Mutating a minibinder against an antibiotic biosynthesis monooxygenase

The target is an antibiotic biosynthesis monooxygenase from Pseudomonadota: MFLAMNRFQVIKDKAGDFEAMWLGRDSDLPNNPGFVEFRLLRGPEHEDYILYASHTFWESEADFVTWTKSESFRKAHKNAGKASDPVTIGHPNFESFETLQTIGKSGG

The starting design is an 83-residue minibinder: HNSPGESEASEEEKKKLEKEMEKAYKELEKAIDEAEKKLSPETREEMNKRMNDLYAVFWEYYQKFGFPPDFKYFAFLLFFLNQ

The two are predicted to dock like this:
């Protein structure tokens, strides 16, 4: 399993606006081959921002790469909020991870 | 009242950043193509770097001028900010 992650430094008094941008969207991710799961995560509060992360899980890195070349990736519409003011201090930081181990709940 | 010098300087900055975004986008496309040909720690790291490079240029443009005119850059913003 492959994890594509974006980390966001969200302006504290704009955290509601940031969350609304994600929670109100109609995502096409579930229709892409190899998509497993998406999670939006709210992290610790720092002096000047709140850390958020988006976690997108793919069955493989190849599935993620294929998605980045798809029309779905290139044709993402203007259904992101037209916020006139930024809700983050800077641009997100993209990181990716190969899963080395997965331990699930005990079956049965 | 805006002066012609300020408007012209702002328009020059806008065109410069649009060229930088186009370059960063092309470098990302190359890194993605190389990752598709060969999945390795090296091609993954290069792809990740180019994604963050495009983020940085797009962020600078967005802060100054709002959404870029070319749909492909807008699609990248939507991908990374509001999937």
């Amino acid at each position: 399993m492959f994890l594509a992650m974006n980390r966001f430094q969200v302006i504290k008094d704009k955290a509601g606006d940031f969350e609304a941008m994600w929670l109100g969207r109609d995502s096409d991710l579930p229709n892409n081959p190899g998509f497993v799961e998406f999670r939006l995560l709210r992290g610790p509060e720092h002096e000047d921002y709140i850390l958020y992360a988006s976690h997108t899980f793919w069955e493989s890195e190849a599935d993620f790469v294929t998605w980045t070349k798809s029309e779905s990736f290139r044709k993402a519409h203007k259904n992101a909020g037209k916020a006139s003011d930024p809700v983050t201090i800077g641009h997100p930081n993209f990181e990716s991870f190969e899963t080395l181990q997965t331990i699930g709940k005990s079956g049965g | 009242h805006n002066s012609p010098g300020e408007s012209e300087a702002s328009e020059e900055e806008k065109k410069k950043l649009e060229k930088e975004m186009e370059k960063a986008y092309k470098e990302l496309e190359k890194a993605i193509d190389e990752a598709e040909k060969k999945l390795s720690p090296e091609t993954r790291e290069e792809m990740n770097k180019r994604m963050n490079d495009l983020y940085a240029v797009f962020w600078e443009y967005y802060q100054k001028f709002g959404f870029p005119p070319d749909f492909k850059y807008f699609a990248f913003l939507l991908f990374f900010l509001n999937q």

The binder's first helix meets target V65 and K69, and its second crosses target F64, H91, P92 and F94. Its third helix and tail reach target W22, R25, W67 and F73. All structures and binding effects here are computed estimates that experiments would need to confirm. Residues belong to the binder unless marked as the target's, and the incumbent is the best design so far.

1. Y62W and F71P replace residues that graze target A83 and A76, respectively. Relative to the starting design, this mutant is predicted to bind better, and it becomes the incumbent. W62 rests against target P86, while P71 remains peripheral. The larger ring may help, though neither mutation is tested alone.

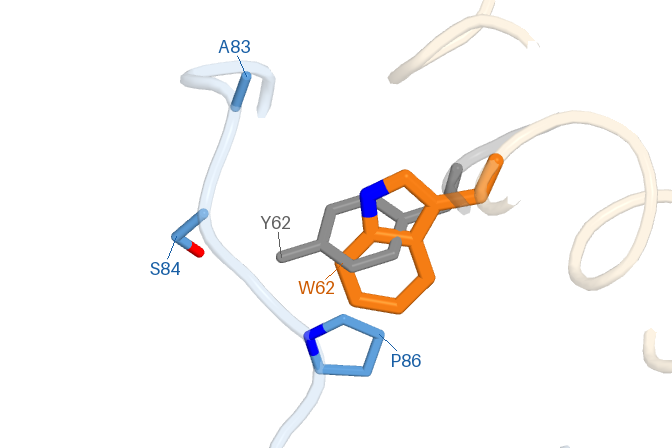
Y62W near target A83, S84 and P86, with the old side chain gray, the new one orange and target residues blue. Dashes in these pictures mark polar contacts in a single prediction; the description keeps to bonds found in a majority of the models.

2. F74Q, A75G, L78D and N82Y alter helix 3, where F74 and L78 lie against target A80 and the other two make only glancing contact. The predicted interface is far better than the incumbent's, and all four are kept. D78 hydrogen-bonds to target H77. Y82 lies against target M21 and R25, bonding to the latter through the backbone, and F79 gains a backbone bond to target N6. The whole segment may sit better.

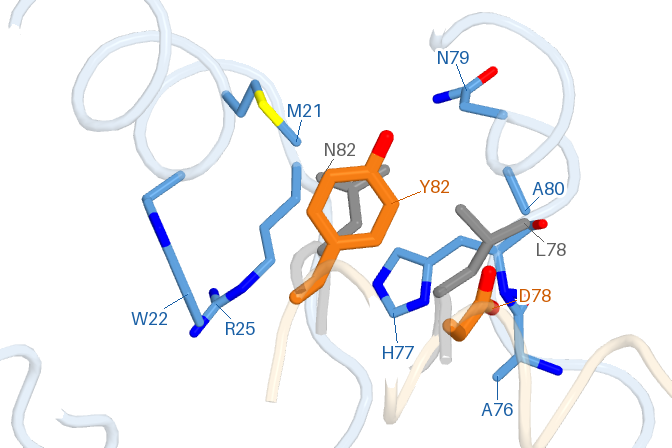
N82Y and L78D near target M21, R25, A76 and H77.

3. N52I, G75W, F80Y and L81M come next. N52 hydrogen-bonds to the backbone of target F94, F80 contacts target H91 and P92, and the others touch lightly. With these installed, the binder is expected to be far inferior, so the incumbent stays. No reliable pose emerges. Isoleucine cannot make asparagine's side-chain bond, which is one possible cause.

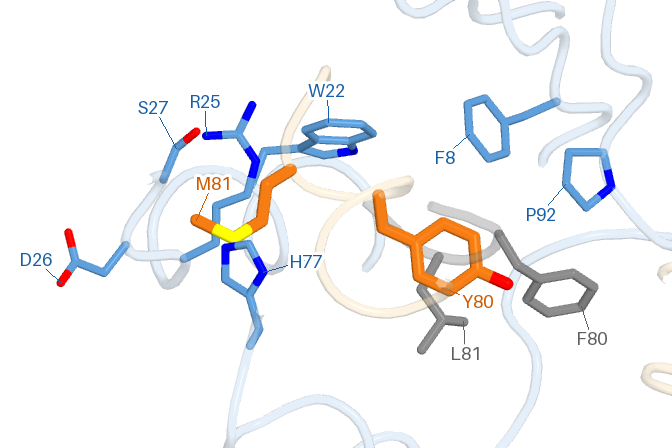
F80Y and L81M, laid onto the earlier design's pose, near target F8, W22 and P92.

4. E29Q, F76W, F79D and Q83M follow. E29 has no lasting contact, F76 meets target F73, F79 sits among target F64, W67, F73 and F94, and Q83 touches target L29. Predicted affinity is diminished, and the mutant is dropped. The pose shifts, with W76 losing target F73 and D79 keeping only target W67. A charged aspartate plausibly suits this aromatic pocket poorly.

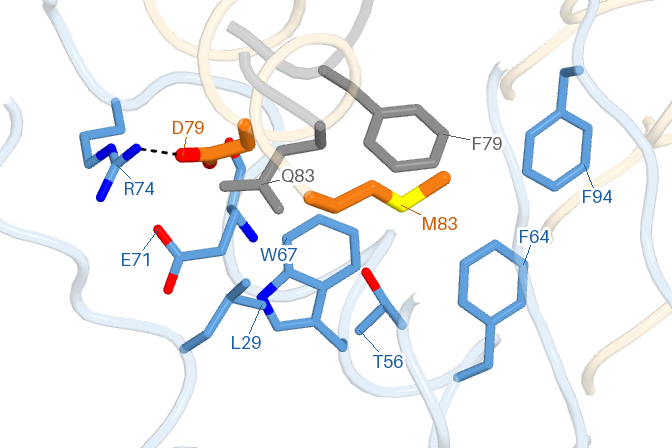
Q83M and F79D near target F64, W67 and F94.

5. I32F and M47W enlarge two side chains: I32 touches target K69, and M47 touches target F64 and V65. Relative to the incumbent, this mutant is predicted to bind far worse and is discarded. F32 reaches target F64, V65 and T68, while W47 hydrogen-bonds to target E61. These contacts don't explain the loss, though crowding is possible.

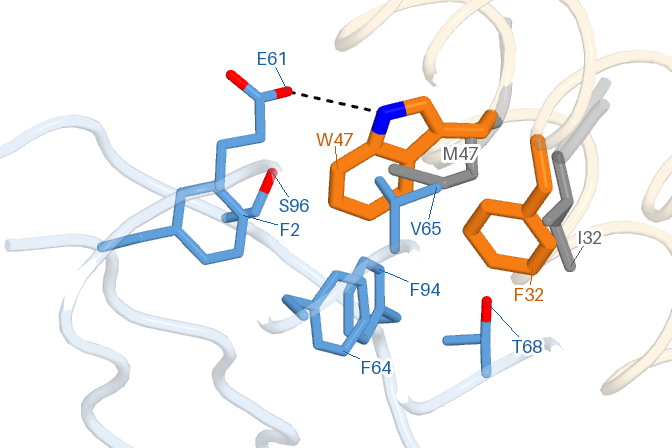
M47W and I32F near target E61, F64, V65 and T68.

6. Y55F removes a hydroxyl that bonds to target N6, and Q83H changes a residue touching target L29, with backbone bonds to target N6 and S54. The modelled interface is likely better than the incumbent's, and both carry forward. F55 still contacts target H91 and P92, and H83 adds target W67. Ring packing may matter more here than the two lost bonds to target N6.

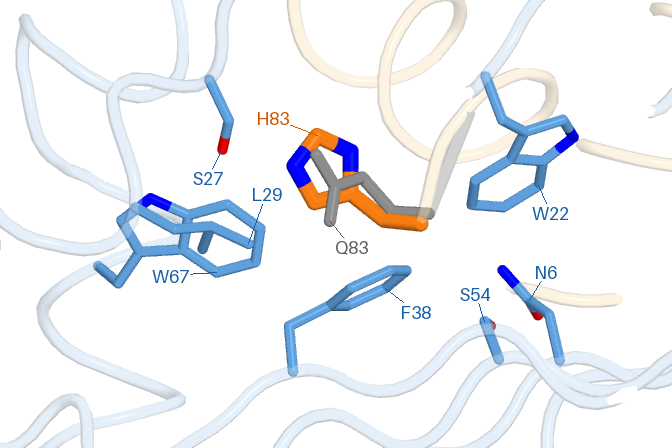
Q83H near target L29, S54 and W67.

7. R44K changes the salt-bridge partner of target E61, and Y82Q replaces the ring against target M21 and R25. With both installed, the binder is expected to be inferior, so neither is kept. K44 loses the salt bridge despite its positive charge, while Q82 trades packing against target M21 for a bond to its backbone. Either change could be responsible.

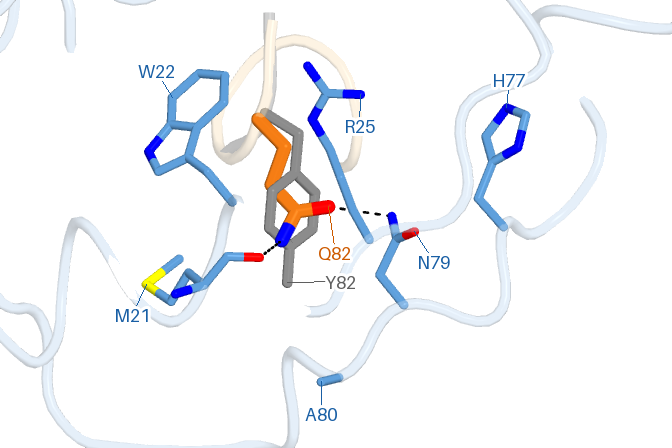
Y82Q near target M21, W22 and R25.

8. Y82N and H83Q restore the original tail, replacing the rings against target M21 and R25 and target L29 and W67. Predicted affinity falls, and the incumbent stands. N82 contacts target W22 and Q83 makes a backbone bond to target R25, apparently too little to replace the lost packing.

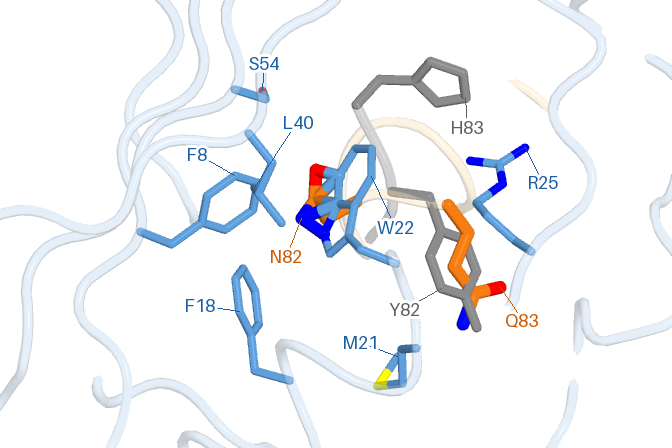
H83Q and Y82N near target M21, W22 and R25, with the old binder laid onto the new pose.

9. W62V and Y82T shrink the residue on target P86 and the one on target M21 and R25. Relative to the incumbent, this mutant is expected to bind far worse and is set aside. V62 has no lasting contact, T82 keeps only target R25, and F79 loses target N6, F64 and F94. Removing both rings may loosen the wider interface.

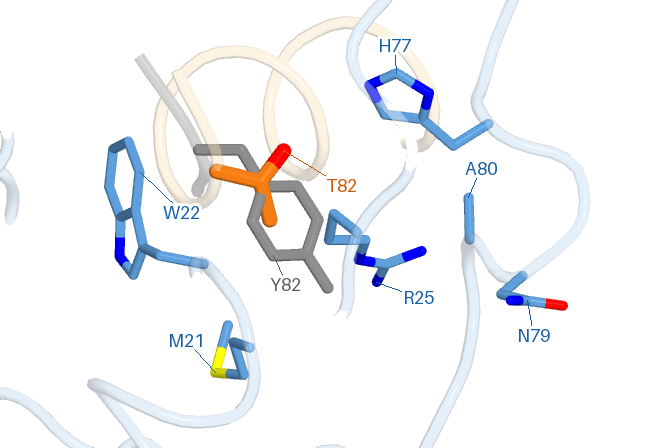
Y82T near target M21, W22 and R25.

10. D78V changes a residue now just brushing target H77, and H83Q replaces the ring against target L29 and W67. The computed interface is far worse than the incumbent's, so both are dropped. V78 lies against target H77, while Q83 shifts to backbone bonds with target R25 and S27. The lost charge or the rearranged tail could be the cause.

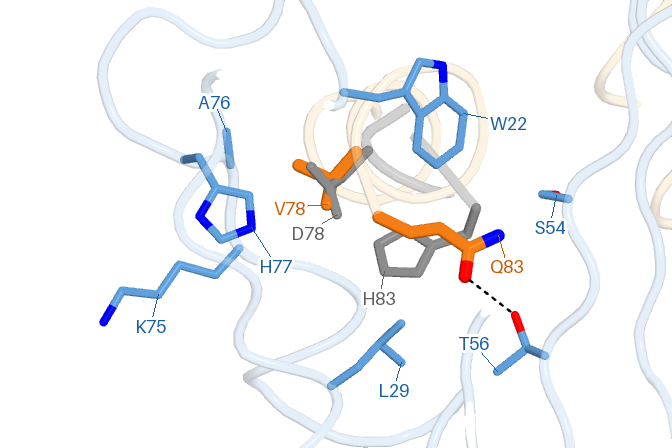
H83Q and D78V near target L29, S54 and H77.

11. E45A changes a residue with no lasting contact, and W62Y swaps the ring on target P86. With these installed, the binder is expected to be about equivalent, and the incumbent stays. Y62 still covers target P86 and bonds to the backbone of target S84, suggesting that either ring serves.

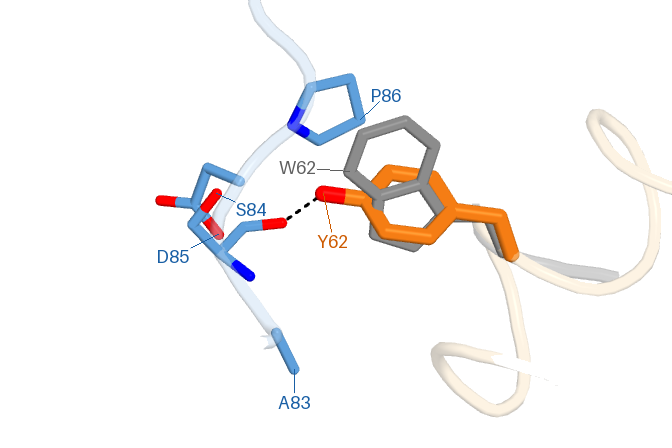
W62Y near target S84 and P86.

12. A35Q, N52Q, F80L and L81Y arrive together. N52 bonds to target F94, F80 contacts target H91 and P92, and the others only skim the surface. Predicted affinity drops sharply, and none is kept. Q52 preserves the bond, and Q35 and Y81 add new ones, but L80 loses target H91 and F55 loses target P92. Extra hydrogen bonds may not compensate for poorer packing.

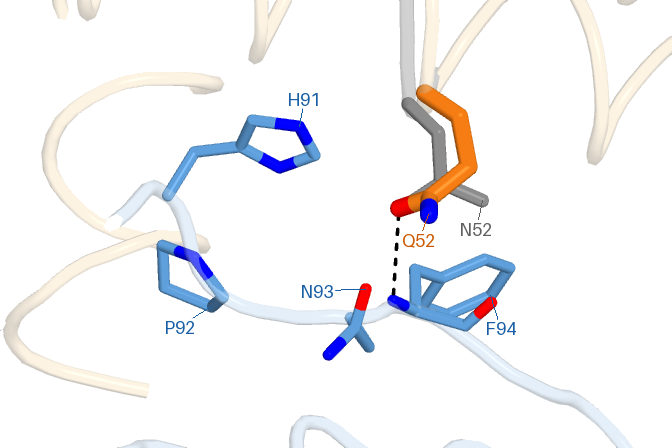
N52Q near target N93 and F94.

13. F55Y and W62Y put tyrosines in place of the ring on target H91 and P92 and the ring on target P86. Relative to the incumbent, this mutant is predicted to bind worse and is rejected. Y55 regains its bond to target N6, and Y62 bonds to target S84. Since W62Y is tolerated in mutant 11, F55Y is the likelier cause, perhaps because burying its hydroxyl costs more than the bond repays.

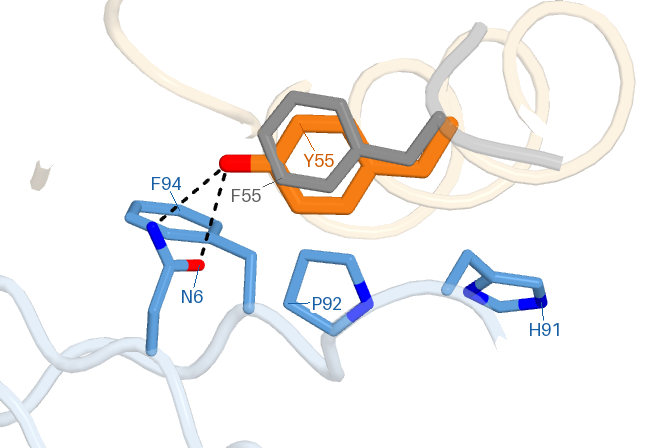
F55Y near target N6, H91, P92 and F94.

14. F80Y adds a hydroxyl to the ring on target H91 and P92, while H83Q changes the residue against target L29 and W67. The predicted interface is about equal to the incumbent's, which remains in place. Both residues preserve those contacts, so glutamine seems acceptable at position 83 when the tail stays seated.

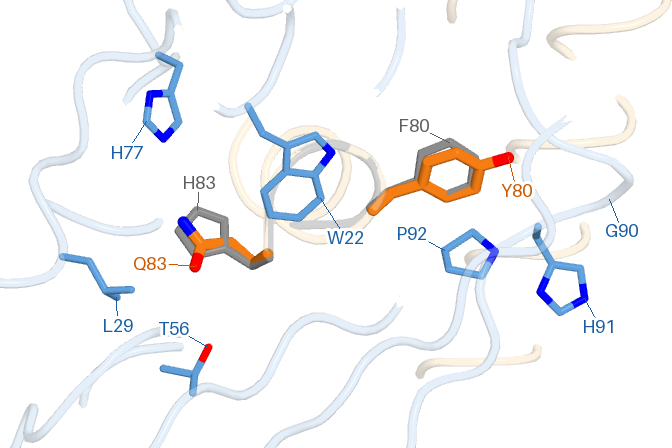
H83Q and F80Y near target L29, H91 and P92.

15. F76L and F80V replace the ring on target F73 and the ring on target H91 and P92. With both installed, the binder is expected to be far inferior, and the incumbent holds. L76 loses steady contact, V80 keeps only target P92, and F79 and Y82 lose backbone bonds. The rings may help position helix 3.

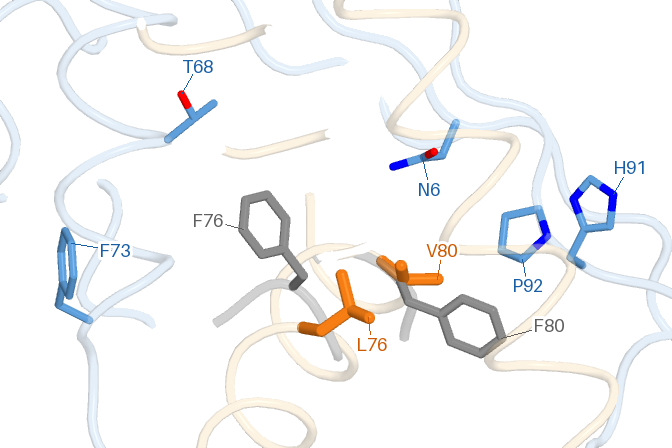
F80V and F76L near target F73, H91 and P92.

16. N52F and A56L enlarge the residue bonded to target F94 and a neighbor grazing target H91. Predicted affinity is greatly diminished, and both are discarded. There is no dependable pose to explain why, but a lost hydrogen bond and added bulk are plausible reasons.

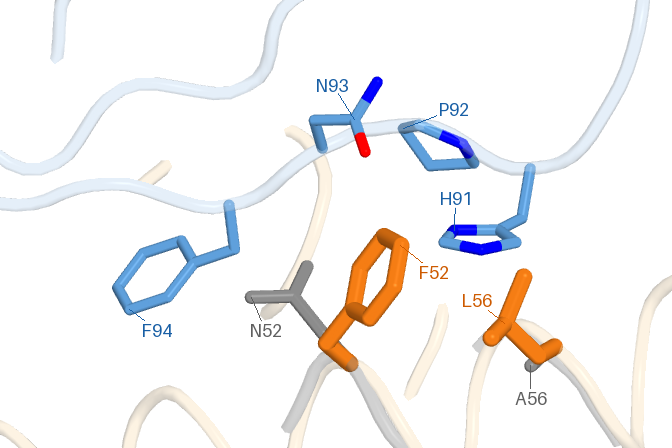
N52F and A56L, laid onto the earlier design's pose, near target H91 and F94.

17. I32N replaces the residue against target K69, and L81V shortens one that lightly touches target F8, M21 and W22. Relative to the incumbent, this mutant is expected to bind worse and is not kept. N32 only brushes the target, while V81 keeps the same faint contacts, pointing tentatively to lost hydrophobic packing at position 32.

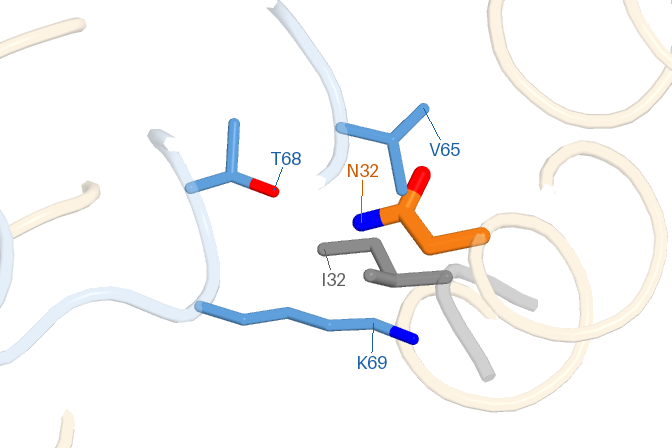
I32N near target V65, T68 and K69.

The best design is mutant 6, predicted to bind far better than the start, with a confidently modelled interface. It carries Y55F, Y62W, F71P, F74Q, A75G, L78D, N82Y and Q83H: HNSPGESEASEEEKKKLEKEMEKAYKELEKAIDEAEKKLSPETREEMNKRMNDLFAVFWEYWQKFGFPPDPKYQGFLDFFLYH

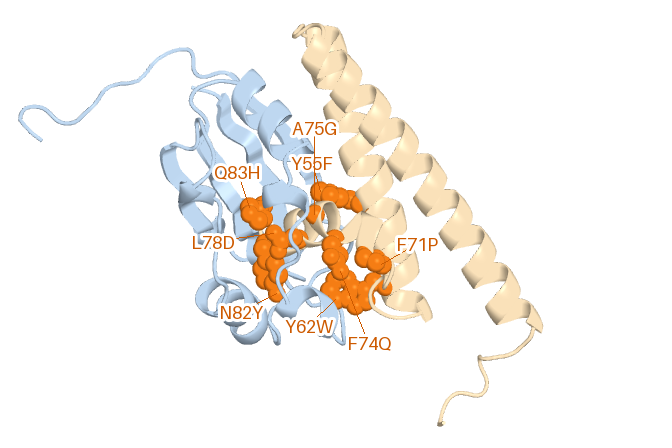
The final complex, with the target pale blue, the binder pale orange and side chains that differ from the start as orange spheres.

The predictions favor a largely aromatic binding face. F79 occupies the pocket of target F64, W67, F73 and F94, with F76 alongside, while F55, W59 and F80 cover the target loop around H91. Position 55 seems to prefer phenylalanine to tyrosine, whereas tyrosine appears acceptable in place of W62 or F80. At the tail, the models favor Y82 against target M21 and R25, and a residue 83 that stays against target L29 and W67.

The favored polar contacts are salt bridges from D33 and E36 to target K69 and from R44 to target E61, plus hydrogen bonds from N48 to target S96 and from N52 to the backbone of target F94. D78 near target H77 also looks worth keeping.

Because mutations come in groups, the warnings are inferences: avoid non-aromatic residues at 62, 76, 79, 80 and 82, hydrophobic residues at 52, and large rings at 32 and 47 together. Added hydrogen bonds are no guarantee of better predicted binding, especially when packing is lost.